Side-chain replacements in a minibinder against ribose-5-phosphate isomerase

The target is ribose-5-phosphate isomerase from a Clostridiales bacterium.

Target sequence: MIILAYDHGAYKMFQKIKKYLSAQGIEYKEFASKEYDALDNFSSFAKSANTEVLKGNIGIYGCRSGLGMSMASNRKKGIRGALCINPRFAQMSRKHNDANVCILPCDYICFCRAKRIINKFLKTEFLGGKYQKRVDELDDIN

Starting binder: GAETEAAIARKQRIVNSITAYLEGIDDKMEDVDNAQEEVPAGSEEDKEYQRMLNAHSAEVPKFDAIADRIDNEIDELEQ

This is the structural model for those sequences.
Amino acid sequence: MIILAYDHGAYKMFQKIKKYLSAQGIEYKEFASKEYDALDNFSSFAKSANTEVLKGNIGIYGCRSGLGMSMASNRKKGIRGALCINPRFAQMSRKHNDANVCILPCDYICFCRAKRIINKFLKTEFLGGKYQKRVDELDDIN
Amino acid sequence: GAETEAAIARKQRIVNSITAYLEGIDDKMEDVDNAQEEVPAGSEEDKEYQRMLNAHSAEVPKFDAIADRIDNEIDELEQ
Repeated sequence: MIILAYDHGAYKMFQKIKKYLSAQGIEYKEFASKEYDALDNFSSFAKSANTEVLKGNIGIYGCRSGLGMSMASNRKKGIRGALCINPRFAQMSRKHNDANVCILPCDYICFCRAKRIINKFLKTEFLGGKYQKRVDELDDIN
Repeated sequence: GAETEAAIARKQRIVNSITAYLEGIDDKMEDVDNAQEEVPAGSEEDKEYQRMLNAHSAEVPKFDAIADRIDNEIDELEQ
């Protein structure tokens, strides 16, 4: 199951993403305002979505630049959020860092690129091995 | 009407074609990345792989910009 979190800055993009996920038969749960709300707060959505990601789900989060979502999501131990500006970022974040949240900078990418980022993120496996030690050290930073 | 829906469909077909082309580039770059990880950093093979990655990467911005522009045109027509 895919966990979505987005604020008003990503609203239009995430309506397209939801249609895409549904067309692919991919189940999702979203944390966002029910309708466009220019005053909503990405932090509360990230907090709620992080809880579901930690149950073993993949997150796809978004805001205008992705920076706010990146900062908010990564405050939680066990969350490995990767701001992905292109599919190669998505690939590397999975291969090397076992990222469990893909963060989209919705003002800086089109839907075409967002689809390619998402697809690469979902299909790329973590390499493990020496990279596992690096990932374990992240949780020790506190 | 029917004329607007036909314009949207034509534009969507173009975006779909661009997306498929770019996904092919994404896959080629993934293959090169995987090969590059297997050779010593700084070797002649490493440098050749990096040149291939740079060449593939250089194709992307033009097509991304075209797809983005057409997506915006579709959004305006659907308004």

All structures and binding changes here come from computational prediction and have not been measured.

What does S57D, in the binder's second helix, do to binding? The mutant is predicted to bind about as well as its parent, the best design so far. Ser57 has no lasting contact with the target, whereas Asp57 forms a salt bridge with target Arg88. Elsewhere, binder Asp64 settles against target Cys110, and binder Thr19 leaves target Cys112. The new bridge may add little because binder Asp33 already pairs with Arg88. Ser57 stays.

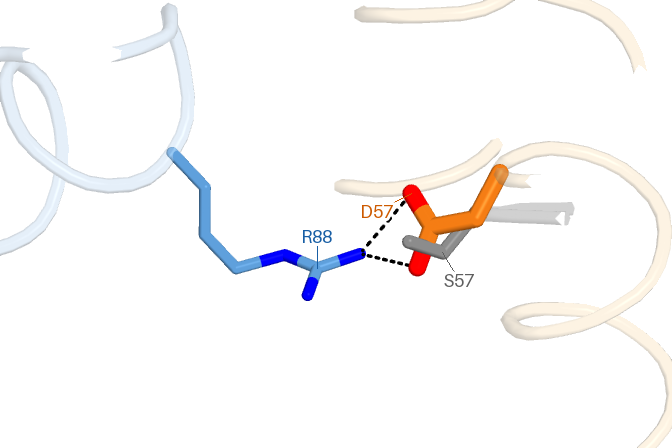
S57D beside target Arg88, with the old side chain in gray, the new one in orange and the target in blue. Dashes in these pictures mark polar contacts in a single prediction; the discussion ignores those that don't recur across predictions.

How does E37T, in the first helix, fare? It is expected to hurt badly and is dropped. Glu37 makes a salt bridge with target Lys95 and a hydrogen bond to target His96, but Thr37 holds no steady contact. The binder shifts, and its Thr19 loses target Cys112. Threonine probably lacks both the reach and the charge this site calls for.

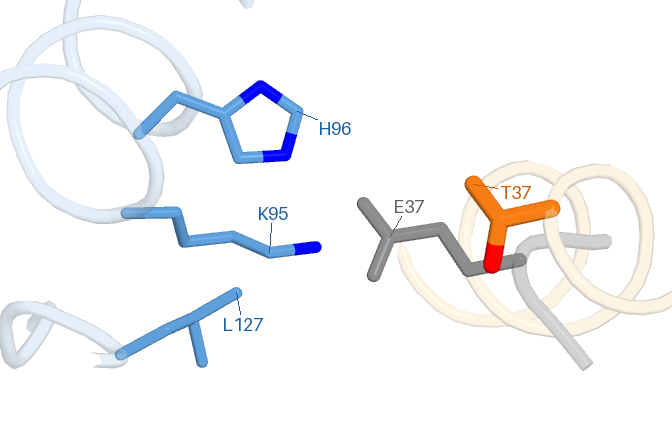
E37T with target Lys95, His96 and Leu127.

What follows from E30D in the first helix? Predicted binding is essentially unchanged, so the parent stands. Glu30 rests against target Gln91 and pairs with target Lys120. The shorter Asp30 gives up that salt bridge but stays against Gln91 and hydrogen-bonds to it, while binder Asp68 gains a bridge to target Arg113. Either these changes balance out, or the Lys120 bridge is worth little.

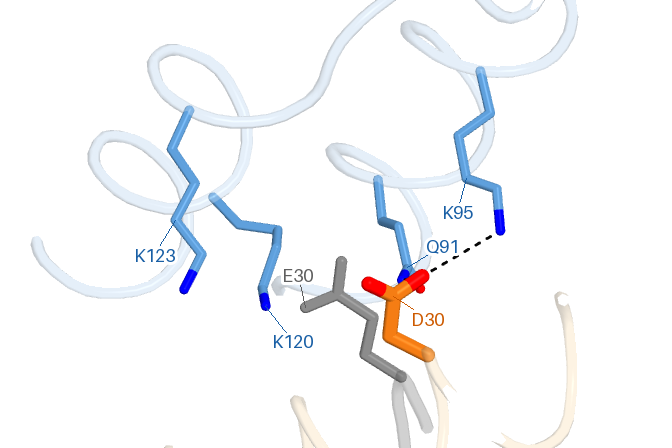
E30D with target Gln91, Lys95, Lys120 and Lys123.

What is the effect of L22F in the first helix? This mutant is predicted to bind far worse, and leucine is retained. Leu22 lies against target Arg116, but with phenylalanine there is no reliable placement of the binder. The rigid ring may crowd an arginine that binder Glu23, Asp26 and Asp64 also contact.

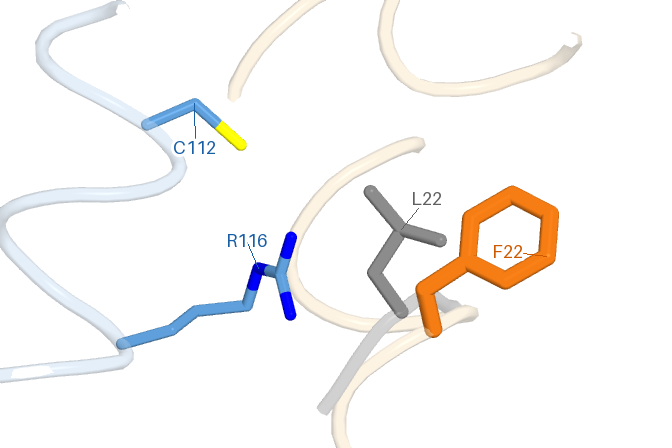
L22F laid onto the parent's pose, with target Cys112 and Arg116.

And E23K, at the next position along? It is expected to hurt greatly and is set aside. Glu23 sits against target Arg116, while the lysine mutant yields no trustworthy bound structure. A plausible cause is repulsion, since the replacement puts a positive charge beside the arginine.

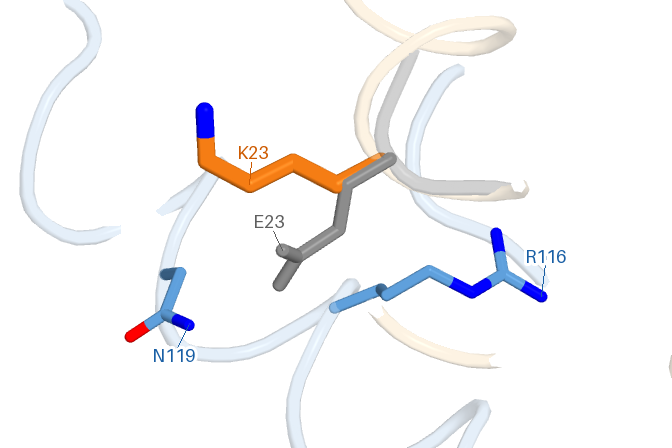
E23K with target Arg116 and Asn119.

How does D27E, in the first helix, compare with the parent? It is expected to make no real difference. Glu27 pairs with target Lys120 and Lys123 just as Asp27 does, although binder Thr19 and Ala67 lose contact with target Cys112. The flexible lysines seem to accommodate an acid of either length. The parent keeps Asp27.

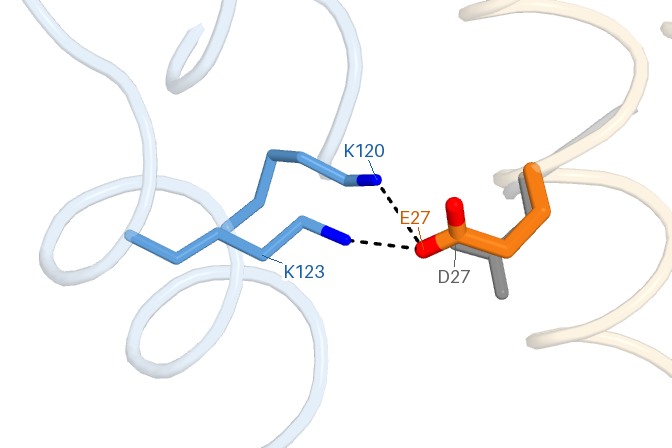
D27E with target Lys120 and Lys123.

What happens with the first-helix charge reversal E30K? The mutant is predicted to bind much worse and is discarded. Glu30 meets target Gln91 and Lys120, but the mutant docks differently. Its Lys30 hydrogen-bonds to the backbone of target Cys106 and Ile109 and lies against Ile109 and Cys110. Repulsion from Lys120 may disfavor the original arrangement, and new contacts need not mean a better interface.

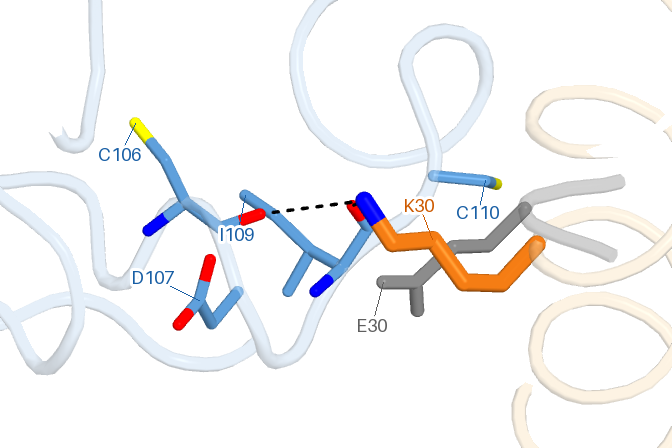
E30K with the parent laid onto the new pose, beside target Cys106, Asp107, Ile109 and Cys110.

What comes of D27W in the same helix? A large loss of binding is predicted, leaving the parent unchanged. Asp27 bridges to target Lys120 and Lys123, and the tryptophan mutant cannot be positioned with confidence. Since glutamate is tolerated here, the likely problem is the missing charge, the much greater bulk, or both.

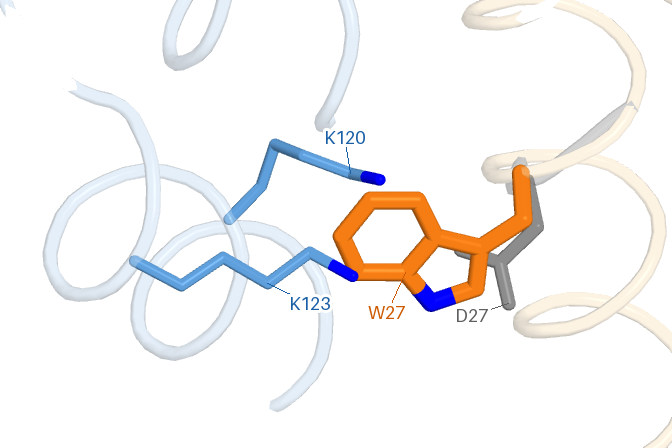
D27W laid onto the parent's pose, with target Lys120 and Lys123.

What does V15D do, earlier in the first helix? It is expected to help, and this mutant becomes the parent. Val15 has no consistent partner, whereas Asp15 forms a salt bridge with target Lys115. Binder Asp71 also gains a bridge to target Lys16, while binder Thr19 loses target Cys112. The acid appears to extend the interface to a positive charge that the binder has so far left unpaired.

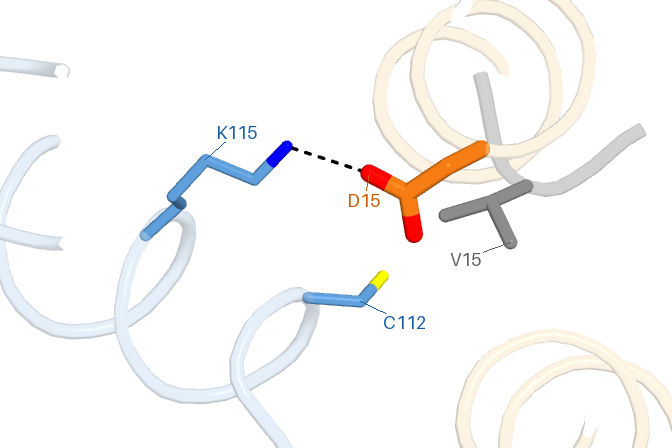
V15D with target Cys112 and Lys115.

How does L22F behave with Asp15 in place? It is again predicted to bind far worse and is not kept. Leu22 still contacts target Arg116 in the parent, and the mutant again has no dependable pose. The added salt bridge apparently cannot make up for a poorly fitting ring.

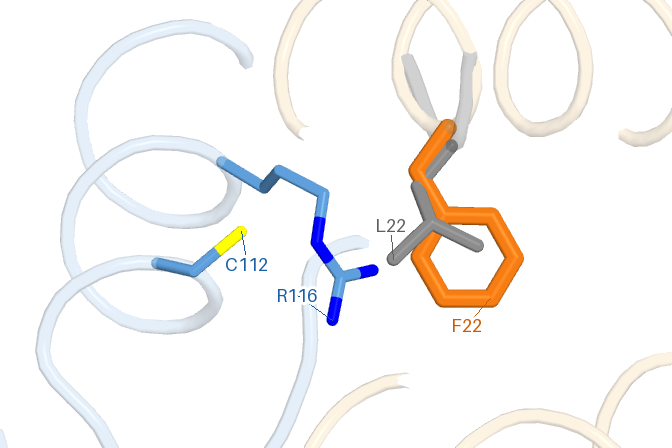
L22F with target Cys112 and Arg116.

What about E23P, within the first helix? This replacement is expected to hurt severely, so Glu23 remains. In this parent, Glu23 leans on target Arg116 and hydrogen-bonds to target Asn119. With proline, the bound arrangement is uncertain. Proline cannot supply that side-chain hydrogen bond, and because it lacks a backbone amide hydrogen, it may also distort the helix.

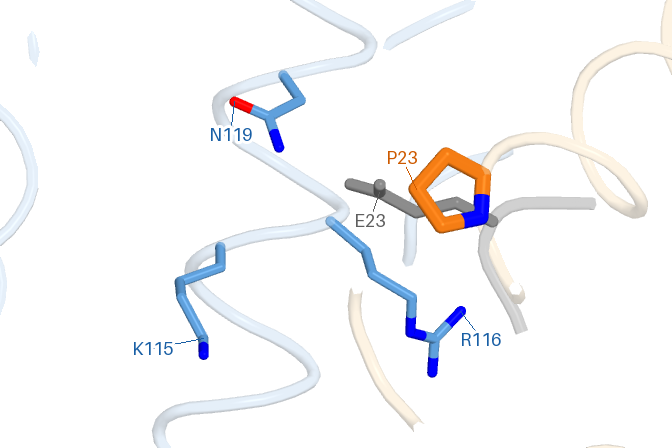
E23P laid onto the parent's pose, with target Lys115, Arg116 and Asn119.

Where does D26F, a helical turn further on, lead? The mutant is predicted to bind much worse and goes no further. Asp26 fits against target Pro87 and forms a salt bridge with target Arg116, but no convincing complex emerges with Phe26. The ring cannot replace the charge pairing and may be too large for the space.

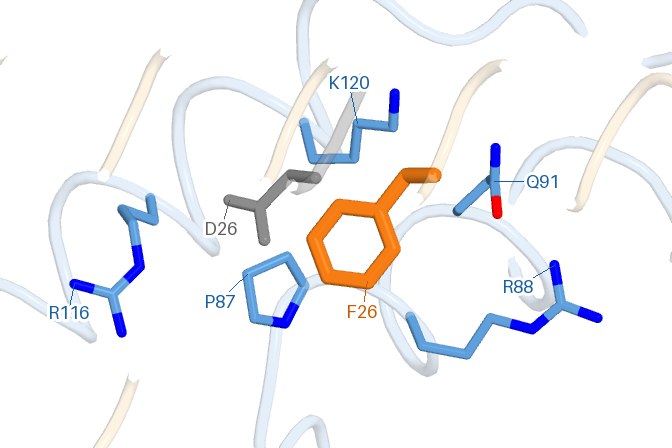
D26F with target Pro87, Arg88, Gln91, Arg116 and Lys120.

What happens with the second-helix charge reversal D68K? The mutant is predicted to bind better, making V15D+D68K the parent. Asp68 and Lys68 both rest against target Cys110, so the contacts do not explain the gain. Lysine's longer hydrocarbon stretch might suit the cysteine, or its charge might ease repulsion among the binder's nearby acids, but both ideas are conjecture.

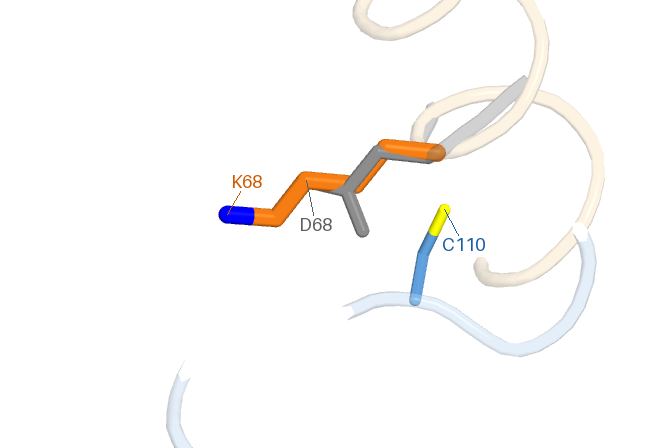
D68K with target Cys110.

How does D71R, in the same helix, turn out? It is expected to hurt a great deal and is rejected. In this parent, Asp71 only grazes target Lys16 and Phe111, yet arginine leaves the binder without a credible placement. Such light contacts hardly account for the size of the loss, though a bulky positive group near Lys16 could be responsible.

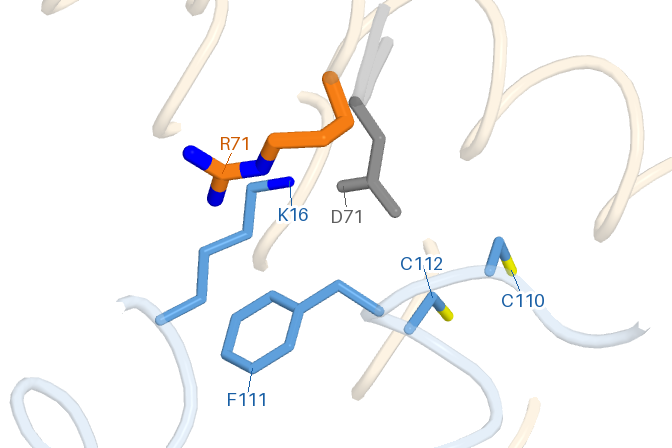
D71R with target Lys16, Cys110, Phe111 and Cys112.

What is the result of E30G in the first helix? It is expected to help and is carried into the parent. Glu30 contacts target Gln91 and bridges to target Lys120, whereas Gly30 merely brushes Gln91. Farther along the helix, binder Asn16 gains a hydrogen bond to target Lys115, and binder Thr19 comes to rest against that lysine. Removing the side chain may let the helix seat more favorably. This fits the earlier mutants here: aspartate loses the Lys120 bridge at no evident cost, so lysine probably fares badly because it adds positive charge.

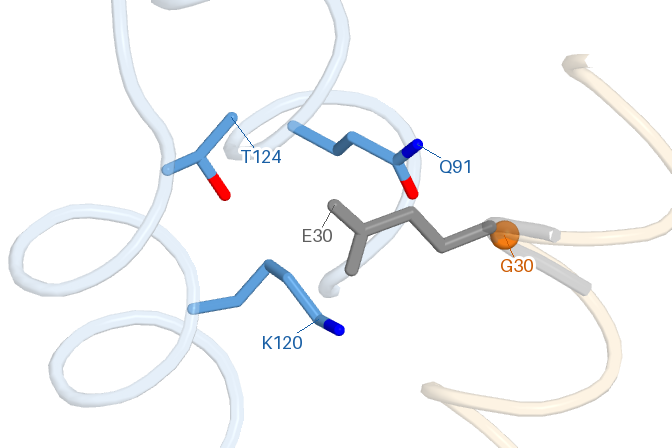
E30G with target Gln91, Lys120 and Thr124.

What does E78R do near the end of the second helix? The mutant is predicted to bind far worse, and Glu78 is kept. Glu78 makes only glancing contact with target Lys19, while Arg78 brings a like charge close to it. Binder Asp71 gains packing and a salt bridge with target Lys16 but loses its hydrogen bond to the backbone of target Phe111. Binder Asn16 also loses its bond to target Lys115. Repulsion and the lost hydrogen bonds seem to outweigh the gains.

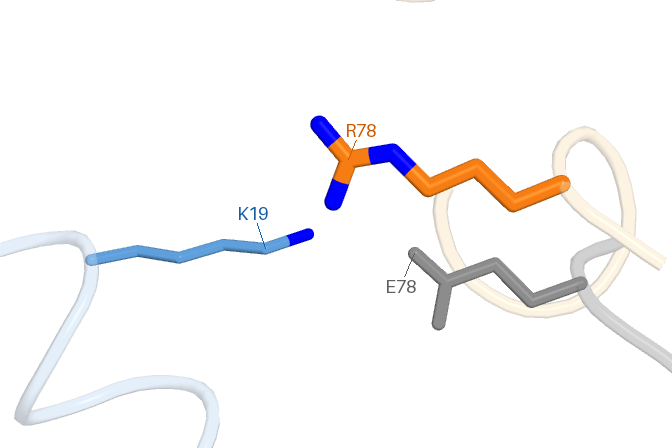
E78R with target Lys19.

The best design overall is V15D+E30G+D68K, which is predicted to bind far better than the starting binder and has a confidently modelled interface.

Final binder: GAETEAAIARKQRIDNSITAYLEGIDDKMGDVDNAQEEVPAGSEEDKEYQRMLNAHSAEVPKFDAIAKRIDNEIDELEQ

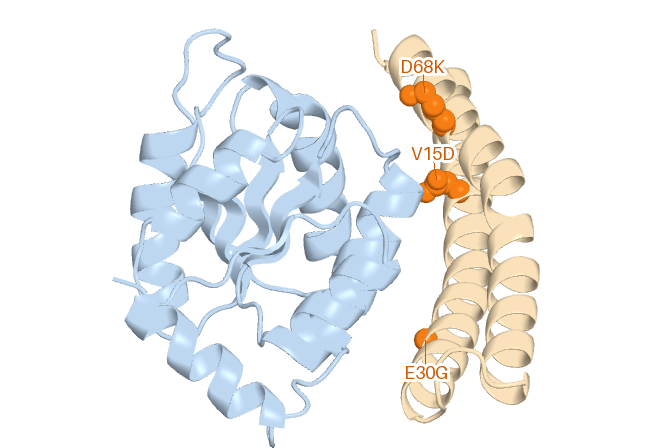
The whole final complex, with the target in pale blue, the binder in pale orange and the V15D+E30G+D68K replacements as orange spheres.

Against this lysine- and arginine-rich surface, the predictions favor a binder with well-placed acids. On the first helix, Asp15 pairs with target Lys115, Asp26 with Arg116, Asp27 with Lys120 and Lys123, Asp33 with Arg88, and Glu37 with Lys95. Either acid serves at position 27. On the second helix, Asp64 pairs with target Arg113 and Arg116, and Asp75 with target Lys12 and Lys16, though these positions, like 33, are untested by replacement. Binder Leu22 and Glu23 lie against target Arg116, while the binder's polar Asn16 and Thr19 hydrogen-bond to target Lys115.

Acids are not preferred everywhere: the predictions favor glycine at binder position 30 and lysine at 68, and an extra acid at 57 brings no clear benefit. They argue against aromatic rings at 22, 26 and 27, proline at 23, and the short, neutral threonine at 37. They also disfavor positive side chains at 23, 30, 71 and 78, each of which lies near a target lysine or arginine.